# Reading a nanobody interface with a bacterial response regulator

The target is a response regulator from the bacterial family Cyclobacteriaceae, and the sequence used here may be just one domain of the protein. Its binding site spans helices and loops, where leucines and valines lie among lysines and an aspartate.

Target sequence: MKRSFLVVDDHAIVRYGVALLLKKWYLNPVIYQVGNLKDALGILGGKQVDLVFLDINIPDGRGTDMVHDIKKVNDLTKILVFSALDEEHFASRYLLAGVDGYVHKFSEEKVIQIAIDIILRSGKYVSAKAKEALLGAVLNQEIANPLDRLSARELEIASLLVKGFGNLEISNRFNIHASTVSTYKSRIYEKLNVDNIISLAELFAVNRNVG

The binder is a nanobody of 126 residues, whose recognition loops are CDR1, CDR2 and CDR3.

Starting design: QVQLQESGGGLVMTGGSLRLSCAVSGRTSGDLLMAWFRQAPGKEREFVSGMSRSGGYTYSADSVKDRFTISRDKTKNTVYLQMNSLKPEDTAVYYCAATRYDLLLEDIIRLIMKYWGQGTQVTVSS

Modelled complex:
Amino acid sequence: MKRSFLVVDDHAIVRYGVALLLKKWYLNPVIYQVGNLKDALGILGGKQVDLVFLDINIPDGRGTDMVHDIKKVNDLTKILVFSALDEEHFASRYLLAGVDGYVHKFSEEKVIQIAIDIILRSGKYVSAKAKEALLGAVLNQEIANPLDRLSARELEIASLLVKGFGNLEISNRFNIHASTVSTYKSRIYEKLNVDNIISLAELFAVNRNVG
Amino acid sequence: QVQLQESGGGLVMTGGSLRLSCAVSGRTSGDLLMAWFRQAPGKEREFVSGMSRSGGYTYSADSVKDRFTISRDKTKNTVYLQMNSLKPEDTAVYYCAATRYDLLLEDIIRLIMKYWGQGTQVTVSS
């Protein structure tokens, strides 16, 4: 059977690597490659695509909103998140949003192949690690919205950090000392179990839409 | 906010058929993932069949997958469970459930359900 794929990633080397693997595993595959969400939606609106490889860290990325955008174009489209962000912190929210699998970019070739095969057979690829994280999040009610753990001030500061504001800009906006901003930042990171701004931004994007 | 009401249960002979209905009211935004569960006396509530938010993907437990079919009529806001070739072991209270999440994974699905109906009794006699 002739399969069609869409690879969405702003790094050409990643797109080429995925394309090479697909050509190795499938007979005469049709492979579309784009660097952003807008172009991906354009392809999906006009072409048959069996599986989307979705990098969640792309220039016009919108967290789990991207999943909803893709499904609005064709709600039968299969989505495999292909990400450098770790499964333990991110897989559950994308799976809950409706993706068909989550695989780390540096996974062994065999793992990537197995994930694709399961998804194309109308299954879900959920690794043991991702399932454990998902179960933990559900049982601990972290799915309800972890941003609710933040105080009102912490949430205000976190939202500005996500928008790209620096410590000085935040300090001036709230008329607080820069060292106080650093203290809030540390508490926000601790409460949300994140260790960098990219992870914080993704947490905001995901929880805006999961509810 | 979302309310679910099951109907269509009853007594049926082995080998018979029933169609359960689940009326959905009080909608919020968008479609919901819909699922049927059942609970026999002294047993835990178990997953039976589910349908993704779009309706494009369905999944049923192995014990029923060739006999039970989930479907939806969006114009009536109603989800159905067509149950064929019924067996005594299918005797249970059947529950309709729904969530805004879009994950049909049997091990997790019960835990992510947010809305539950009251249940409808199905009794399959020999």

Positions are numbered sequentially along each chain, without an antibody numbering scheme. Every structure and every change in binding described here is computed, not measured. Each variant carries one binder mutation and is compared with the current lead, the best design up to that point.

## S to R at position 54

Binder S54, in CDR2, rests against target D75. What happens when this small side chain becomes a long, positive arginine?

The mutation is predicted to be advantageous, and the variant becomes the current lead. R54 keeps the contact with D75 and also lies against target K71 and K72. Its reach probably buries more surface, and the acidic D75 may offset the cost of approaching lysines.

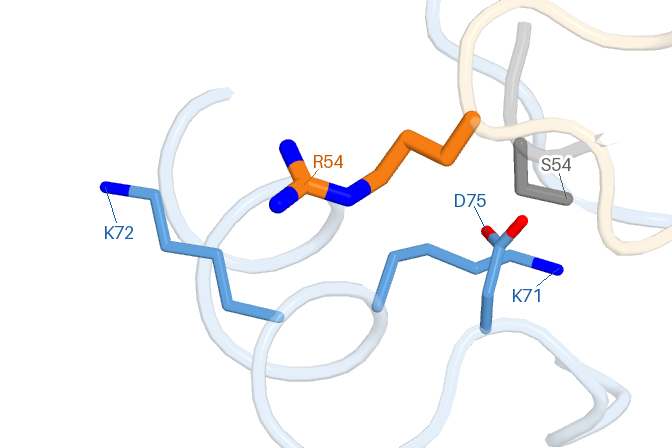
S to R at position 54 with target K71, K72 and D75; in close-ups the old side chain is gray, the new one orange and target residues blue. Only one of the repeated predictions is pictured each time, with dashes for its possible hydrogen bonds; a bond that most other predictions lack is treated as absent in the text.

## L to P at position 105

In CDR3, binder L105 packs against target V126. Can proline, also nonpolar, take its place?

This is predicted to be severely damaging, and the leucine stays. No reliable binding arrangement emerges for the variant. Proline restricts the backbone and lacks an amide hydrogen, so it may distort the loop as well as shorten the side chain.

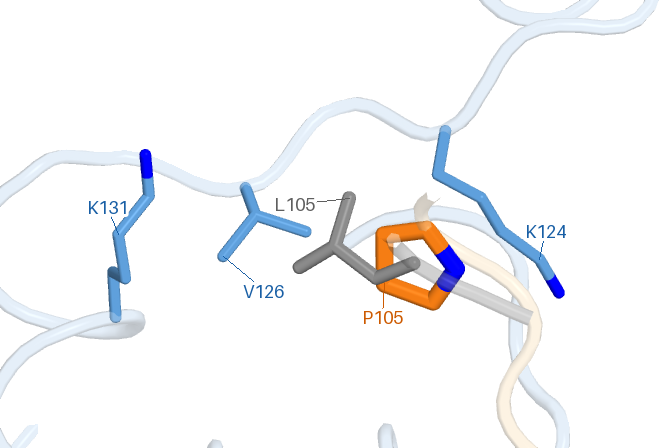
L to P at position 105, with target K124, V126 and K131.

## Y to V at position 101

Binder Y101, in CDR3, lies against target L96 and I143. Would a compact valine serve as well as the aromatic ring?

The prediction is that valine is highly damaging, so Y101 remains. The variant cannot be placed on the target with confidence. Valine is probably too short to cover the surface that tyrosine reaches.

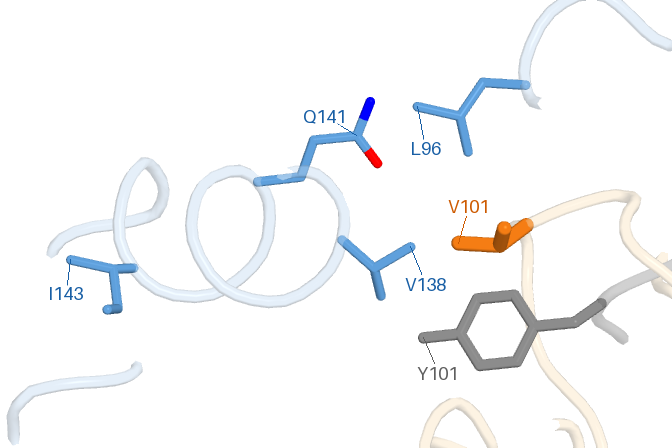
Y to V at position 101, with target L96, V138, Q141 and I143.

## G to F at position 56

Binder G56, in CDR2, hydrogen bonds to target D75 through its backbone. What does adding a phenylalanine side chain do here?

It is predicted to be damaging, and the lead keeps its glycine. F56 touches target L76, but the bond to D75 is gone. Glycine may permit a close approach or a backbone shape that the new nonpolar contact cannot compensate for.

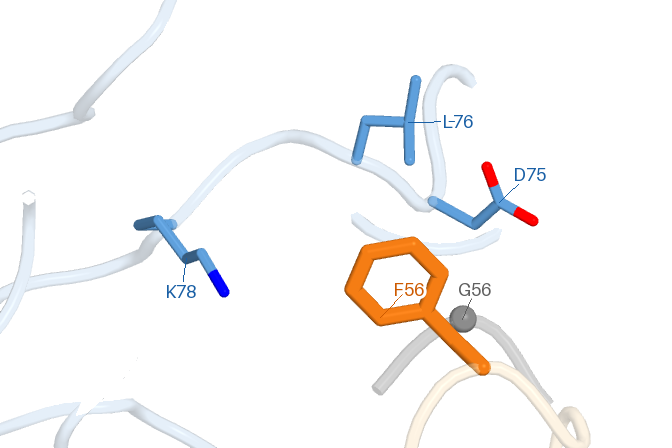
G to F at position 56, with target D75, L76 and K78.

## D to W at position 107

Binder D107, in CDR3, forms a salt bridge with target K131. How does a large, uncharged tryptophan compare?

The exchange is predicted to be advantageous, so W107 joins R54 in the current lead. The tryptophan packs against target K131, L134 and L135. An exposed salt bridge often contributes little because water competes for both charges. Covering the leucines and the hydrocarbon part of the lysine is plausibly worth more.

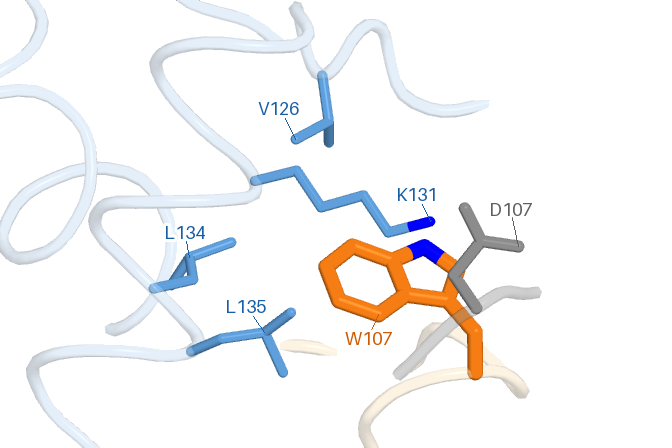
D to W at position 107, with target V126, K131, L134 and L135.

## T to N at position 28

Binder T28, in CDR1, has no lasting contact with the target. Does switching to another small polar residue matter?

Asparagine is predicted to be tolerated, with essentially no change, and is not carried forward. N28 also makes no consistent contact, which probably explains the indifference.

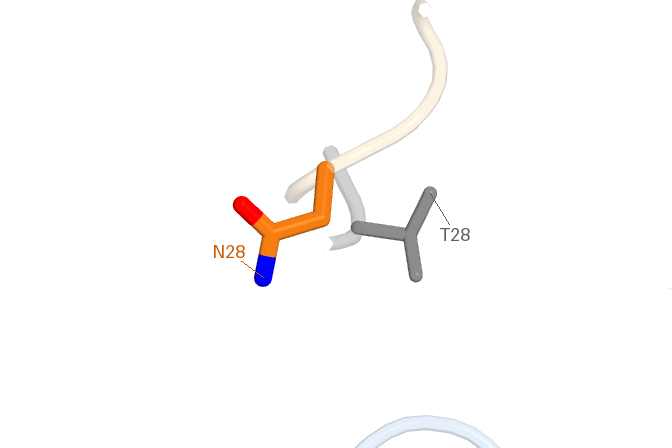
T to N at position 28, with the old binder laid onto the new pose and no target residue near enough to draw.

## L to K at position 111

Binder L111, in CDR3, only grazes target L135 and V138 in the current lead. What follows from putting a charged lysine there?

The variant is predicted to bind about as well as the lead, so lysine is tolerated but not adopted. K111 packs against V138, and binder I108 gains contact with V138 too. Lysine's hydrocarbon stem can probably stand in for leucine while its charge stays in water.

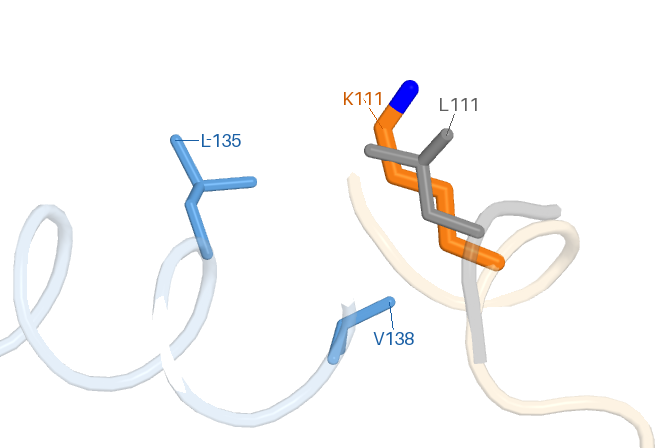
L to K at position 111, with target L135 and V138.

## K to R at position 114

Binder K114, in CDR3, does not consistently touch the target. Does arginine, with the same charge in a broader group, change anything?

The mutation is predicted to be neutral, and the lead is unchanged. R114 finds no stable partner on the target either, so the swap seems to leave the interface alone.

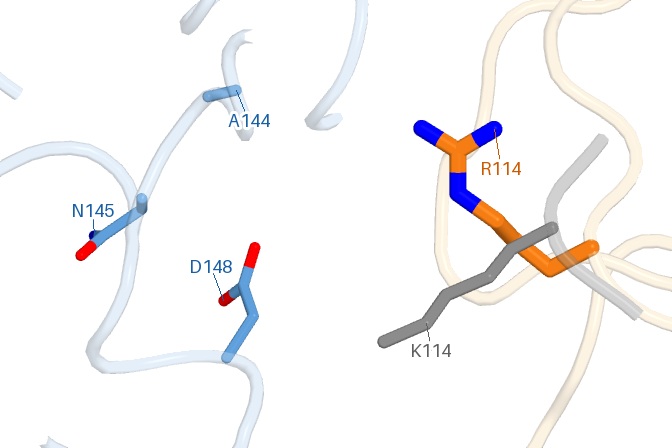
K to R at position 114, with target A144, N145 and D148.

## L to R at position 103

Binder L103, in CDR3, sits among target L95, L96, K124 and L134. How does arginine fare in these surroundings?

It is predicted to be severely damaging, and L103 is retained. The modelling yields no trustworthy pose. A likely reason is that arginine forces a bulky positive group into a largely nonpolar pocket, with the like-charged K124 beside it.

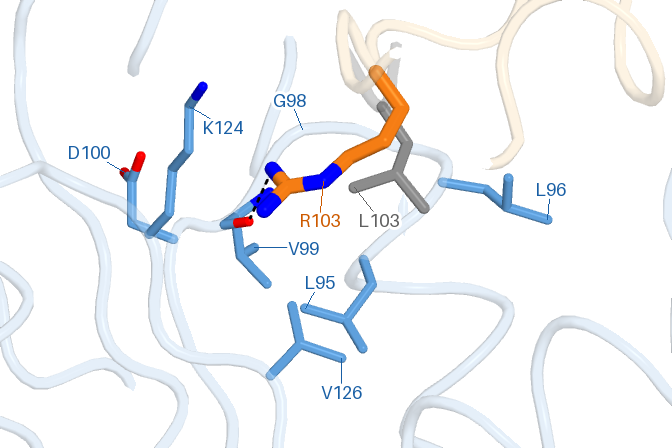
L to R at position 103, with nearby target residues including L95, L96, K124 and V126.

## I to M at position 112

Binder I112, in CDR3, contacts target V138 in the current lead. Is a longer, more flexible methionine a good substitute?

Methionine is predicted to be damaging and is left behind. M112 touches both L96 and V138 on the target, and binder I108 gains V138, but binder W107 loses target L135. The mutation may disturb the packing of its neighbors, so added contacts need not mean a better fit.

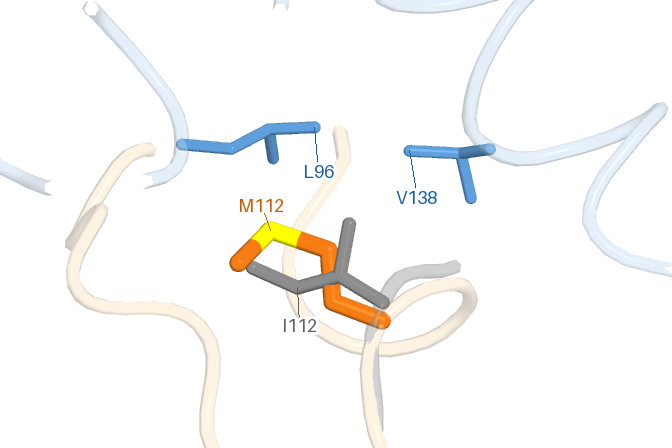
I to M at position 112, with target L96 and V138.

## L to I at position 104

Binder L104, in CDR3, just brushes target K124. What comes of replacing it with its isomer, isoleucine?

The mutation is predicted to be advantageous, and the current lead now carries R54, I104 and W107. I104 has the same glancing contact with K124, so the contacts do not explain the gain. Branching nearer the backbone might help shape the loop, but that is conjecture.

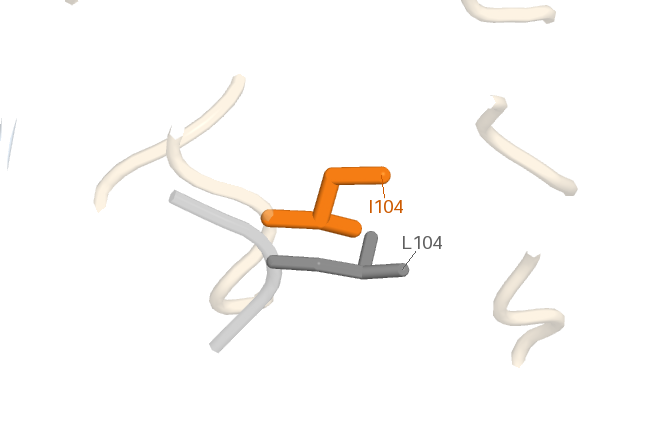
L to I at position 104, with no target residue near enough to draw.

## L to Y at position 105

In this lead, binder L105 lies against target K124. How does a tyrosine ring do in its place?

Tyrosine is predicted to be strongly damaging and is not kept. Y105 rests on target V126 instead of K124. The contacts alone do not account for so large a loss, though a rigid ring may fit poorly where leucine sits.

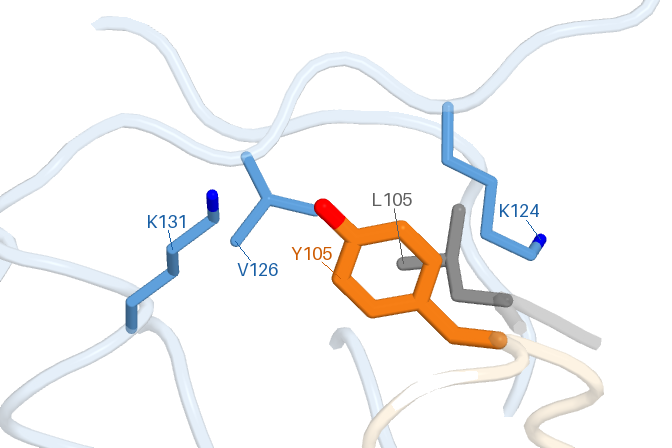
L to Y at position 105, with target K124, V126 and K131.

## L to H at position 105

The same binder leucine, against target K124, now becomes histidine. What does a smaller, polar ring do?

This mutation is predicted to be damaging, though less so than tyrosine, and L105 stays. H105 maintains the K124 contact, but the binder shifts on the target. Taken together, proline, tyrosine and histidine suggest that the position suits leucine's shape and nonpolar character better than a ring.

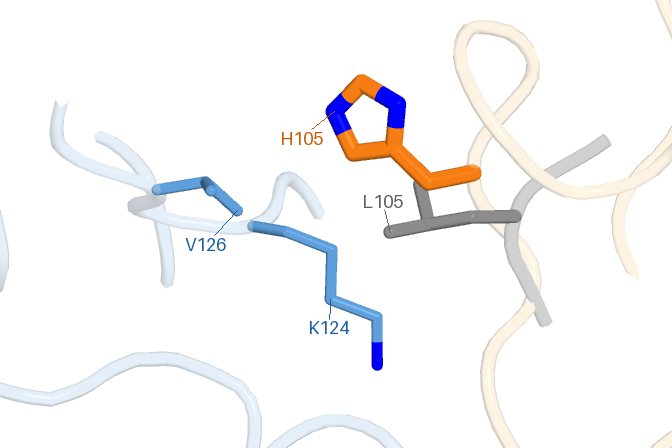
L to H at position 105, with target K124 and V126.

## Y to V at position 101 in the updated lead

Binder Y101 now packs against target L96 and hydrogen bonds to target Q141. Does valine behave differently in this setting?

Once again it is predicted to be highly damaging, and the tyrosine is kept. No dependable pose is found. Valine has neither the ring's reach nor a side-chain group for hydrogen bonding, and the similar result in both backgrounds suggests that Y101 is an anchor.

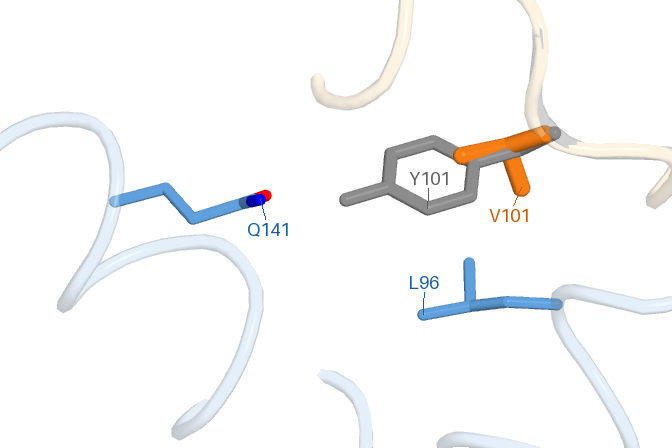
Y to V at position 101, with the variant laid onto the earlier design's pose beside target L96 and Q141.

## I to L at position 112

Binder I112 contacts target L96 in the current lead. What happens when the branch moves one carbon outward, giving leucine?

Leucine is predicted to be tolerated, with no clear gain, so I112 remains. L112 touches target L96 and V138, and the pose shifts. Methionine reaches the same residues yet fares worse, which hints that a compact, branched side chain suits this spot.

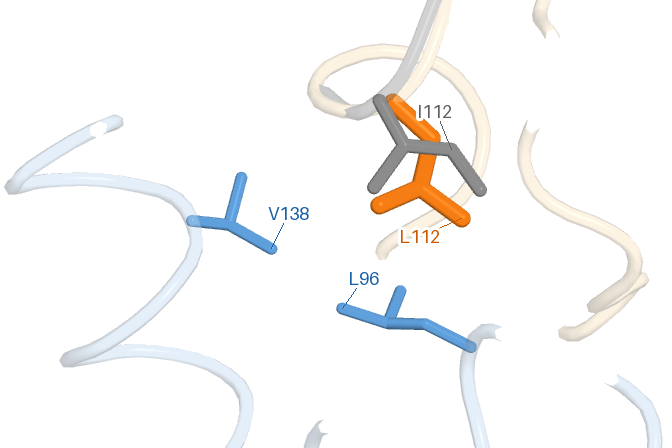
I to L at position 112, with the old binder laid onto the new pose beside target L96 and V138.

## L to V at position 111

Binder L111 still makes only light contact with target L135 and V138. How does the shorter valine compare?

Valine is predicted to be damaging, and the lead keeps L111. V111 packs against target V138 and L139, so a lack of contact does not explain the result. Because lysine is tolerated, the trouble may be valine's short length or its branching next to the backbone.

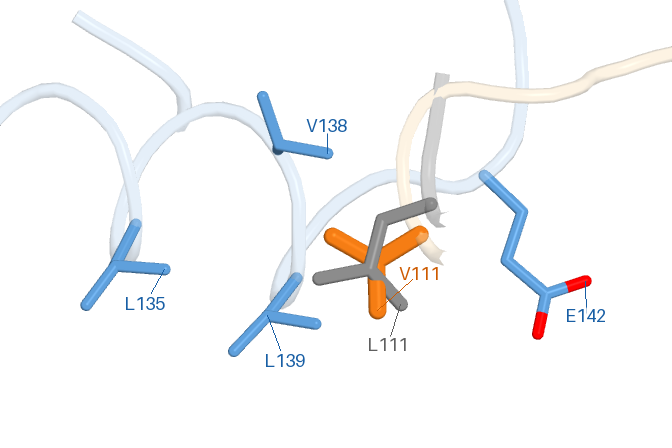
L to V at position 111, with target L135, V138, L139 and E142.

## The resulting design

The best design overall combines S to R at position 54, L to I at position 104 and D to W at position 107. It is predicted to bind much better than the starting design, although confidence in its modelled interface is only moderate.

Final design: QVQLQESGGGLVMTGGSLRLSCAVSGRTSGDLLMAWFRQAPGKEREFVSGMSRRGGYTYSADSVKDRFTISRDKTKNTVYLQMNSLKPEDTAVYYCAATRYDLILEWIIRLIMKYWGQGTQVTVSS

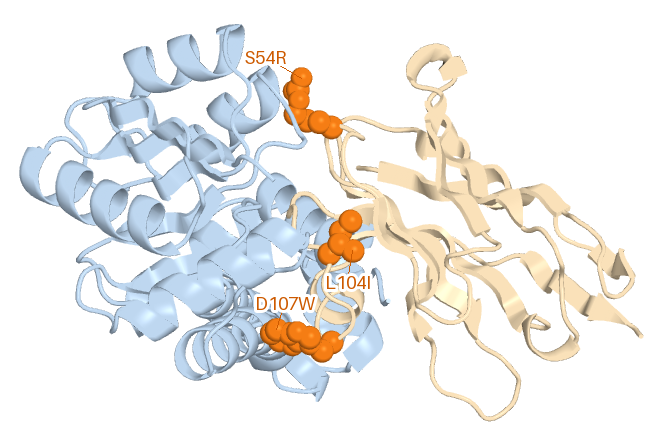
The whole final complex, with the target pale blue, the binder pale orange and side chains that differ from the start as orange spheres.

## What this target wants from a binder

The predictions favor a mostly nonpolar CDR3 spread over target L95, L96, L134, L135 and V138 and against the lysines K124 and K131. Binder Y101, L103 and L105 appear central, calling for a large aromatic able to hydrogen bond at 101 and leucines at the other two. Tryptophan is preferred to aspartate at 107, and isoleucine or leucine suits 112. Isoleucine is favored at 104, for unclear reasons. Binder I108 adds nonpolar packing and D102 forms a backbone hydrogen bond with target L96, but neither is varied here, and D102 lies close to the like-charged target D75.

In CDR2, the predictions favor a long arginine at 54 reaching target K71, K72 and D75, with glycine at 56. Both G56 and the untested binder S52 hydrogen bond to D75.

Binder positions 28 and 114 accept the conservative mutations tried, and 111 accepts lysine. The predictions argue against valine at 101 or 111, arginine at 103, proline or aromatic rings at 105, methionine at 112 and a bulky phenylalanine at 56.